# A minibinder against methionine sulfoxide reductase MsrA

The starting design is a helical, 68-residue minibinder that lays its first helix across peptide methionine sulfoxide reductase MsrA, an enzyme that repairs oxidized methionine.

Target sequence: MRRILTRLALAAGIVGASFSTVSAAEQTAIFAGGCFWCVEADFDKVPGVTSTVSGYTGGRTQNPTYRTHTSGGHREAVKITYDDAQVSYAELLDVFFHSVDPTDAGGQFCDRGESYTTAIYTLSPEQEAAAKEAKTAAEKELGQSVVTPIIGASTFWTAEDYHQNYYRSDERILTRFGLVTKADAYEGYRQGCRRDARLKEVWGETALRGIKK

Starting binder sequence: DEELKEFIYDQMKDFVKLYIGYSLEEKIKIFVIEFAEYLKKYHPEKYKNPNYEKDLKQVIKEIKKEFQ

Here is the predicted structure of the unmutated complex.
Amino acid sequence: MRRILTRLALAAGIVGASFSTVSAAEQTAIFAGGCFWCVEADFDKVPGVTSTVSGYTGGRTQNPTYRTHTSGGHREAVKITYDDAQVSYAELLDVFFHSVDPTDAGGQFCDRGESYTTAIYTLSPEQEAAAKEAKTAAEKELGQSVVTPIIGASTFWTAEDYHQNYYRSDERILTRFGLVTKADAYEGYRQGCRRDARLKEVWGETALRGIKK
Amino acid sequence: DEELKEFIYDQMKDFVKLYIGYSLEEKIKIFVIEFAEYLKKYHPEKYKNPNYEKDLKQVIKEIKKEFQ
């Protein structure tokens, strides 16, 4: 992302190329799309996203953890930092809706319960307006209601380091197959819960659009 | 011991989530056996913690309530 200040040569058209530095504005989006391992993995593959942080938000308690967030009324969510010269908030909303089942009020895929339901947490009136437009567009594409609420953002509580970058972590964890990497366990979990297969059923050819392979 | 309960919970919840197609009761039984061997080898201080059995039982209760 760059803004170029072009200088006009008045006298002779002499080669005096004008260069400018374009500064990107880093912006923040907060989405809940079920298991935050999956949401993080998806949004790390969106051009223009510069970082993701998995966490908890939208509940009534302070200092939630992986163990306590559900009873505190929080959702698993991802805080996305993006370069608004490379990707717009509207484009991120389009990616978000095509990465989740927005017709499922009981959870996402094999993860059930309110903490795994979808939500868009808005940080400004502009984000709220864009989210409403994206929700309407998603409803039109699907031909049915989208259950995803649009909620004014509250405190975002960063999840434990253990949960960050799970999909690509070489740390080993205990499974029924012995110690495997978190990355390998993640792949099996995503496939076993049929996330990608279900998205194809919901969205067809537009499933996961905007997410690089 | 809250730190120990958090550690047990994180491991048990992920173990239960990663085992598609088994009953919750079966997954917990397998976890308890495998986790004890894992702790003896890699985290013996946690296995020897005098609160280990009590905290494990508490986390099992929490997981059962969460997953019904």

Early in helix 1, binder E2 and E6 form salt bridges with target R67. Further along, binder D14, K17 and L18 meet an aromatic surface that includes target W37, Y162 and Y189. Binder F15, the following loop and helix 2 cover the target stretch from L174 to L179.

All structures and binding changes here are computed, and none has been checked by experiment. Each candidate is made from, and compared with, the best design so far, called the reference.

## Helix 1 beside target Y66 and R67

The first candidate carries K5L, at a binder lysine whose positive charge sits close to target R67. Predicted affinity increases, and this becomes the reference. The leucine packs against R67, probably turning a repulsion into a useful contact, although binder E6 loses its hydrogen bond to target T65.

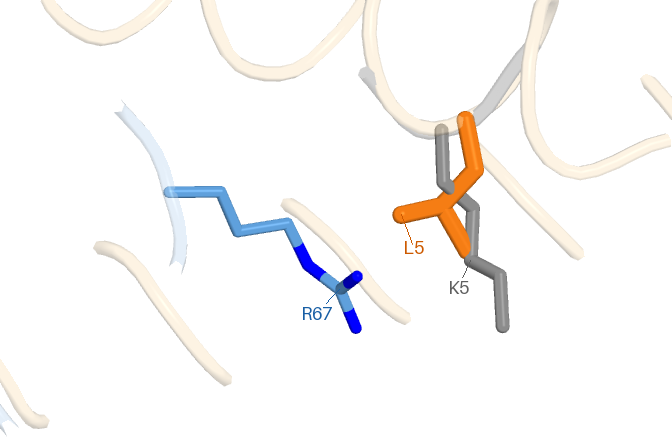
K5L beside target R67, with the old side chain in gray, the new one in orange and the target in blue. These views use one predicted model apiece and draw its polar contacts as dashes; the description keeps to bonds found in a majority of the models.

Y9E replaces a binder tyrosine that rests on target Y66 and R67. Computed binding goes down sharply. The complex cannot be modelled reliably, so the new contacts are unknown, but any attraction to R67 apparently fails to make up for losing the ring.

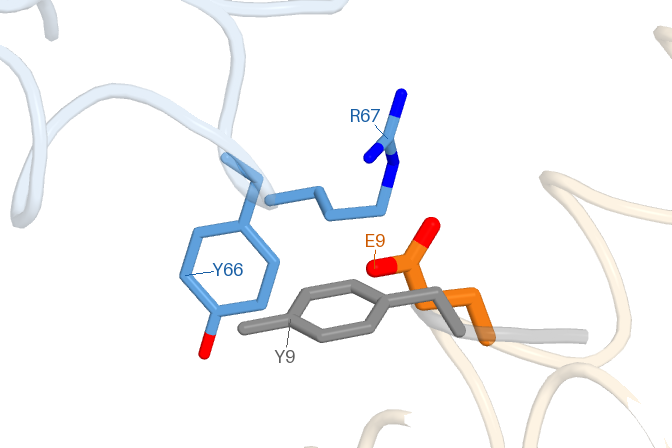
The site of Y9E, with target Y66 and R67.

## Helix 2 and the far end of helix 1

On helix 2, Y38I changes a tyrosine that lies against target L179. The candidate comes out far behind in the prediction. Isoleucine touches both L174 and L179 of the target, so the contacts do not explain the loss; a beta-branched residue may simply suit this helix less well.

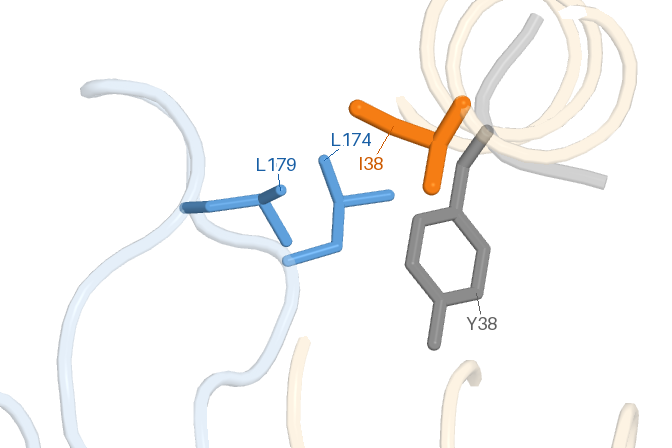
Y38I with target L174 and L179.

L18E+Y19H alters a binder leucine packed against target A185 and Y189, and a tyrosine against target R176. The pair is expected to hurt badly, and it yields no trustworthy pose. Burying a carboxylate where the leucine sits is a plausible cause, though the two effects cannot be separated.

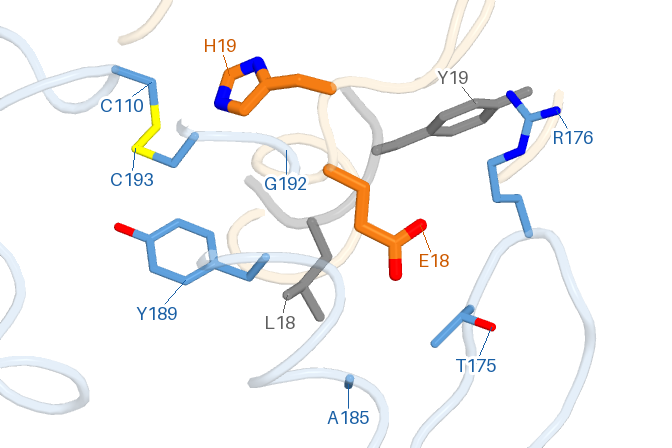
The sites of L18E+Y19H, with target residues including R176, A185 and Y189.

Next comes K13Y+F35I, where the binder lysine touches target Y66 and the phenylalanine touches target L174. Predicted affinity is essentially unchanged, and the reference stays. Both replacements keep those partners, and binder Y13 adds a hydrogen bond to target Y116. Gains may be offset elsewhere, since binder Y9 stops packing against target Y66, as does binder D14 against target Y162.

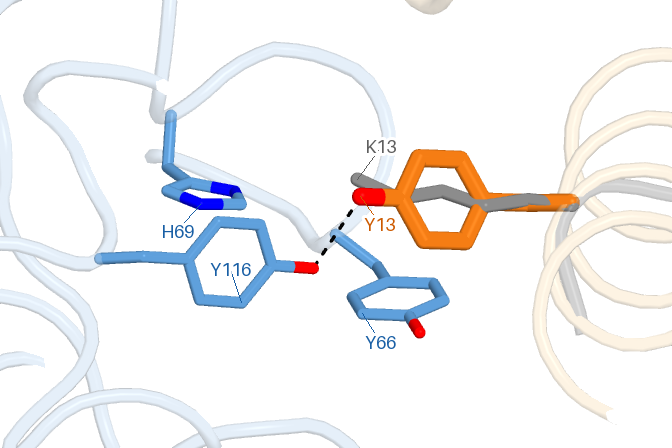
K13Y with target Y66, H69 and Y116.

## The binder loop and its flanking helices

Y9H+I20P changes the binder tyrosine on target Y66 and R67, along with a loop isoleucine on target G192. It comes out ahead in the prediction, and both mutations join K5L in the reference. Binder H9 keeps the R67 contact, while P20 reaches target C110, G192 and C193. Nearby, binder Y19 gains target T175 and F177, and binder Y22 packs against target R176. Proline may settle the loop into a better shape, but the histidine could also contribute.

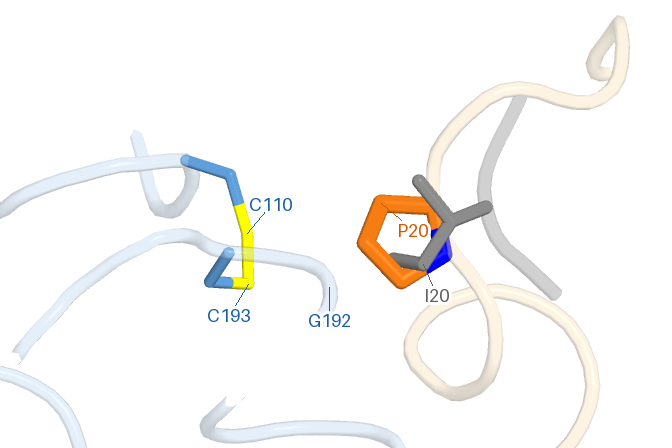
I20P with target C110, G192 and C193.

E6D+Y19M shortens a glutamate that both packs and pairs its charge with target R67, and replaces the tyrosine spanning target T175, R176 and F177. Predicted affinity decreases. Binder D6 retains only the salt bridge, M19 touches only R176, and binder P20 loses target C110 and C193. Thinner packing at either site could be responsible.

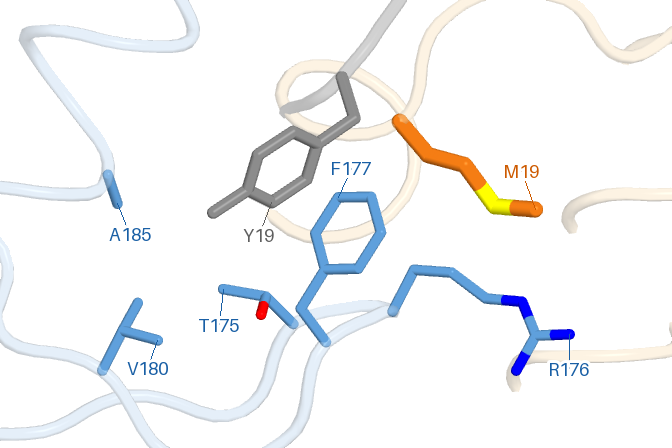
Y19M with target residues including T175, R176 and F177.

In E2K+Q11A, the binder glutamate is salt-bridged to target R67, while the glutamine only grazes target Y162. Computed binding stays about level, so neither mutation is kept. Neither new residue holds a stable contact, and binder E6 also loses its bridge to R67. These probably exposed ion pairs seem to be worth little.

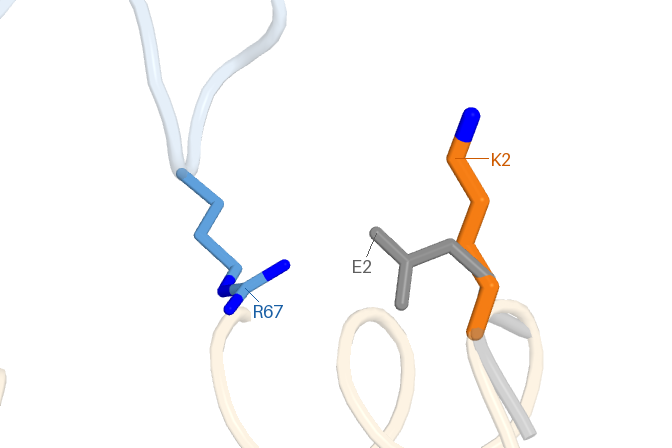
E2K beside target R67.

Y19S+E34W exchanges the loop tyrosine on target T175, R176 and F177, and a helix 2 glutamate that just brushes target L174. Predicted affinity decreases steeply. The tryptophan reaches T175 and R176, but the serine hardly meets R176. Binder K17 loses target Y189, binder P20 loses target C110, and binder E26 loses a salt bridge to R176. Serine may be too small, or tryptophan may displace its neighbors.

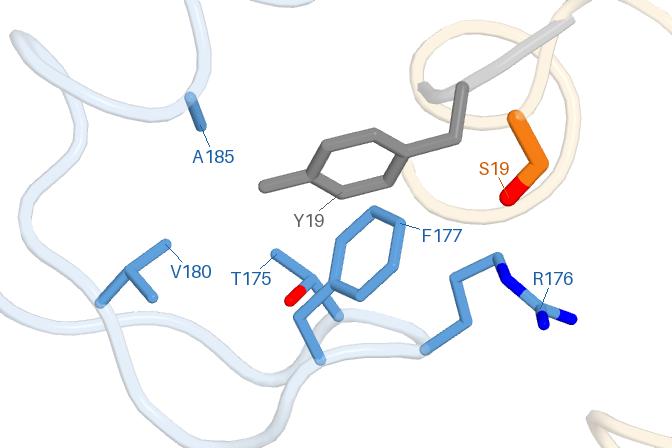
Y19S with target residues including T175, R176 and F177.

H9D+K17H replaces the binder histidine on target R67 and a lysine lying against target W37 and Y189. This candidate falls far behind in the prediction, with no dependable placement on the target. An acid at position 9 recalls Y9E, but losing a long cationic side chain beside aromatic rings could be just as costly.

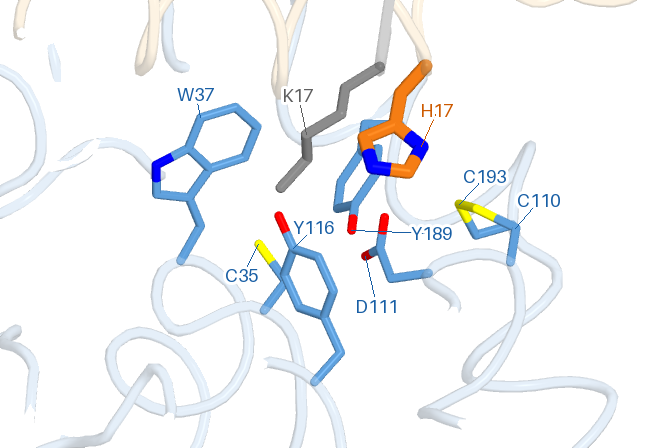
K17H laid onto the earlier design's pose, with target residues including W37, D111, Y116 and Y189.

Y19M+K27R+E34L again changes the tyrosine on target T175, R176 and F177, now with a lysine and a glutamate that lightly touch target R176 and L174, respectively. Computed binding goes up, and all three enter the reference. Binder M19 and L34 both pack against R176, while R27 has no persistent target contact. Binder Y22 gains a hydrogen bond to R176 and binder D14 gains one to target Y166, although the E26 salt bridge goes. Since Y19M also appears in a candidate that falls behind, its value may depend on its company. Leucine may supply packing that the tyrosine leaves vacant, but no variant isolates it.

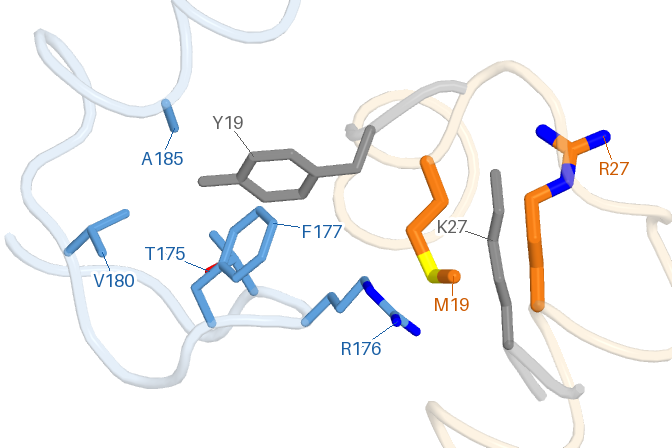
Y19M and K27R with target residues including T175, R176 and F177.

## Helix 1 across the aromatic surface and its edges

D14L+F35M changes a binder aspartate that packs against target W37 and Y162 and hydrogen-bonds to target Y66, Y162 and Y166, plus the phenylalanine on target L174. The combination is expected to hurt greatly. Methionine keeps the L174 contact, and leucine fits against W37, Y66 and Y162 but cannot accept hydrogen bonds from the tyrosine hydroxyls. That loss is the likely cause, despite a new salt bridge between binder K17 and target D111.

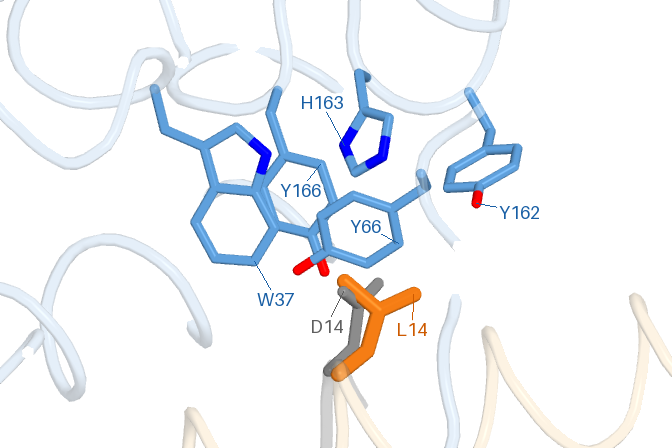
D14L among target W37, Y66, Y162, H163 and Y166.

E2D+F15L shortens the glutamate paired with target R67 and replaces a phenylalanine spread over target L174, T175 and R176. The candidate comes out behind in the prediction. Binder D2 makes no lasting contact, and L15 retains only T175. Because the position 2 salt bridge seems dispensable in E2K+Q11A, the missing ring is the stronger suspect.

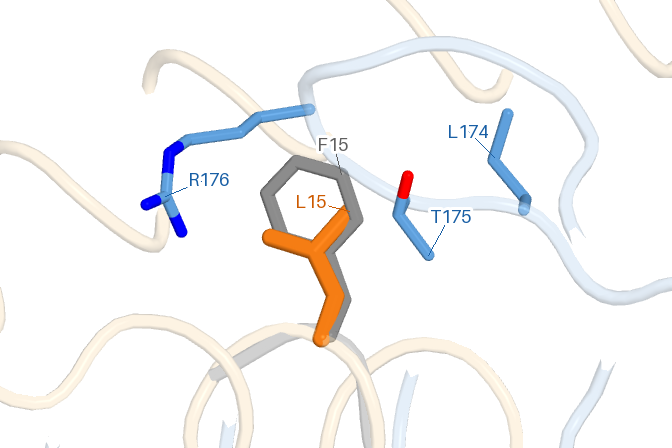
F15L with target L174, T175 and R176.

L5V+D10G+E66D involves the binder leucine on target R67, an aspartate on target Y66 near the like charge of target E160, and a helix 4 glutamate that packs and hydrogen-bonds with target T70. Predicted affinity holds roughly steady, and the reference stands. Valine still meets R67, glycine scarcely reaches Y66, and binder D66 touches T70 without the hydrogen bond. These positions may be tolerant, or relief of repulsion may balance the lost contacts.

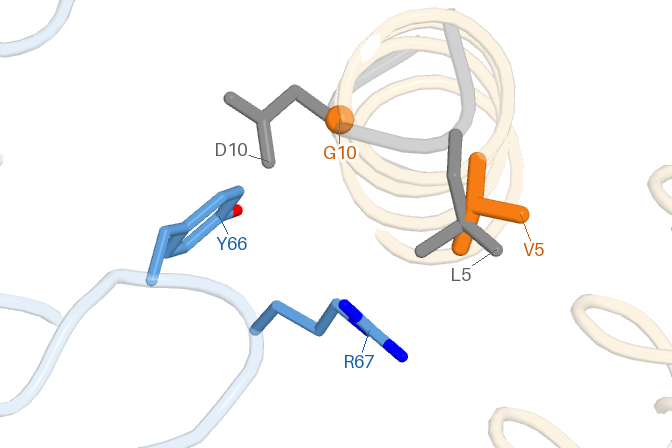
D10G and L5V with target Y66 and R67.

D14S+Y42R replaces the aspartate bonded to target Y66, Y162 and Y166, and a helix 2 tyrosine resting on target L179. Computed binding goes down by a wide margin. Serine keeps only the hydrogen bond to Y162, and arginine makes glancing contact with L179. This again suggests that the aspartate's network matters, though Y42R may share the blame.

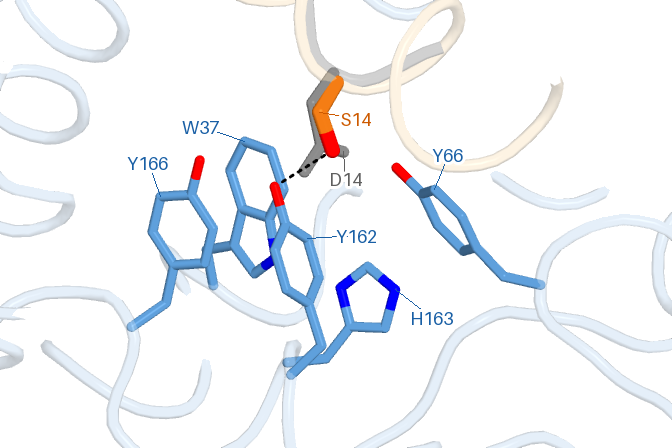
D14S among target W37, Y66, Y162, H163 and Y166.

E6D+M19N changes the binder glutamate on target R67 and the methionine on target R176. Predicted affinity decreases. Aspartate once more keeps the salt bridge without the packing, asparagine still touches R176, and binder D14 loses its hydrogen bond to target Y166. Both candidates containing E6D fall behind, which hints that length matters there, but both also alter position 19.

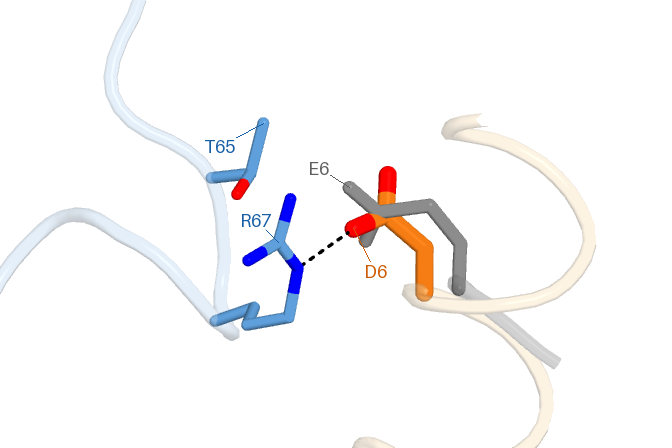
E6D with target T65 and R67.

D14V+F15Y+P20Q alters the aspartate among the target tyrosines, the phenylalanine on target L174, T175 and R176, and the proline on target G192 and C193. Together they are expected to hurt. Valine packs against target W37 and Y162 without hydrogen bonds, tyrosine loses L174, and glutamine touches only target C110. Any of these could contribute, and the contacts do not clearly explain why the loss is milder than with the other position 14 candidates.

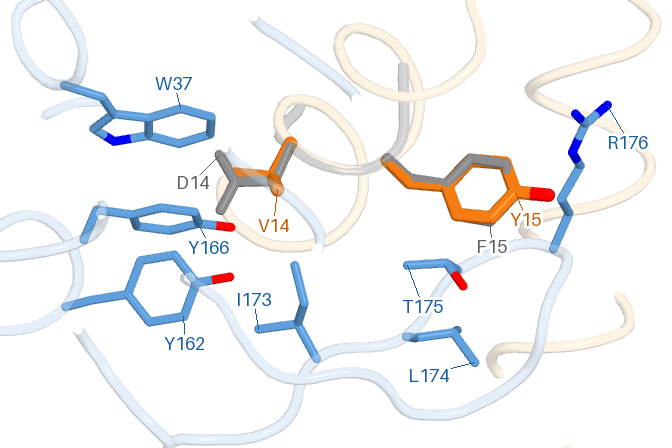
D14V and F15Y with target residues including W37, Y162, L174, T175 and R176.

## The whole interface

The best design is K5L+Y9H+Y19M+I20P+K27R+E34L. It comes out far ahead of the start in the prediction, and its interface is modelled with confidence.

Final binder sequence: DEELLEFIHDQMKDFVKLMPGYSLEERIKIFVILFAEYLKKYHPEKYKNPNYEKDLKQVIKEIKKEFQ

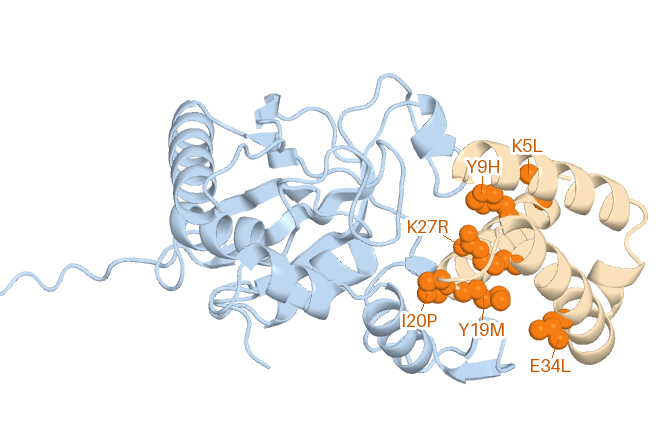
The final complex, with the target in pale blue, the binder in pale orange and the side chains that differ from the start as orange spheres.

At the center, the predictions favor an aspartate at binder position 14, accepting hydrogen bonds from target Y66, Y162 and Y166. Beside it they favor a lysine at 17 against target W37 and Y189, a leucine at 18 against target A185 and Y189, and a phenylalanine at 15 across target L174 to R176. These preferences are inferred from combined mutations.

Around target R67, packing appears to count for more than charge pairing. The predictions favor a nonpolar residue at binder position 5, a ring at 9 and probably the longer glutamate at 6, while position 2 seems forgiving. In the binder loop, they favor proline at 20 against target G192 and C193, and methionine at 19 in the company of binder R27 and L34, with M19 and L34 against target R176. On helix 2, tyrosine is preferred at 38, and perhaps at 42, over target L179.

The changes to avoid, as far as the predictions go, are a lysine at binder position 5, an acid at 9 and an isoleucine at 38. With less certainty, they also argue against an acid at 18, a small polar residue at 19, and any replacement at 14 that gives up hydrogen bonds to the target's tyrosines.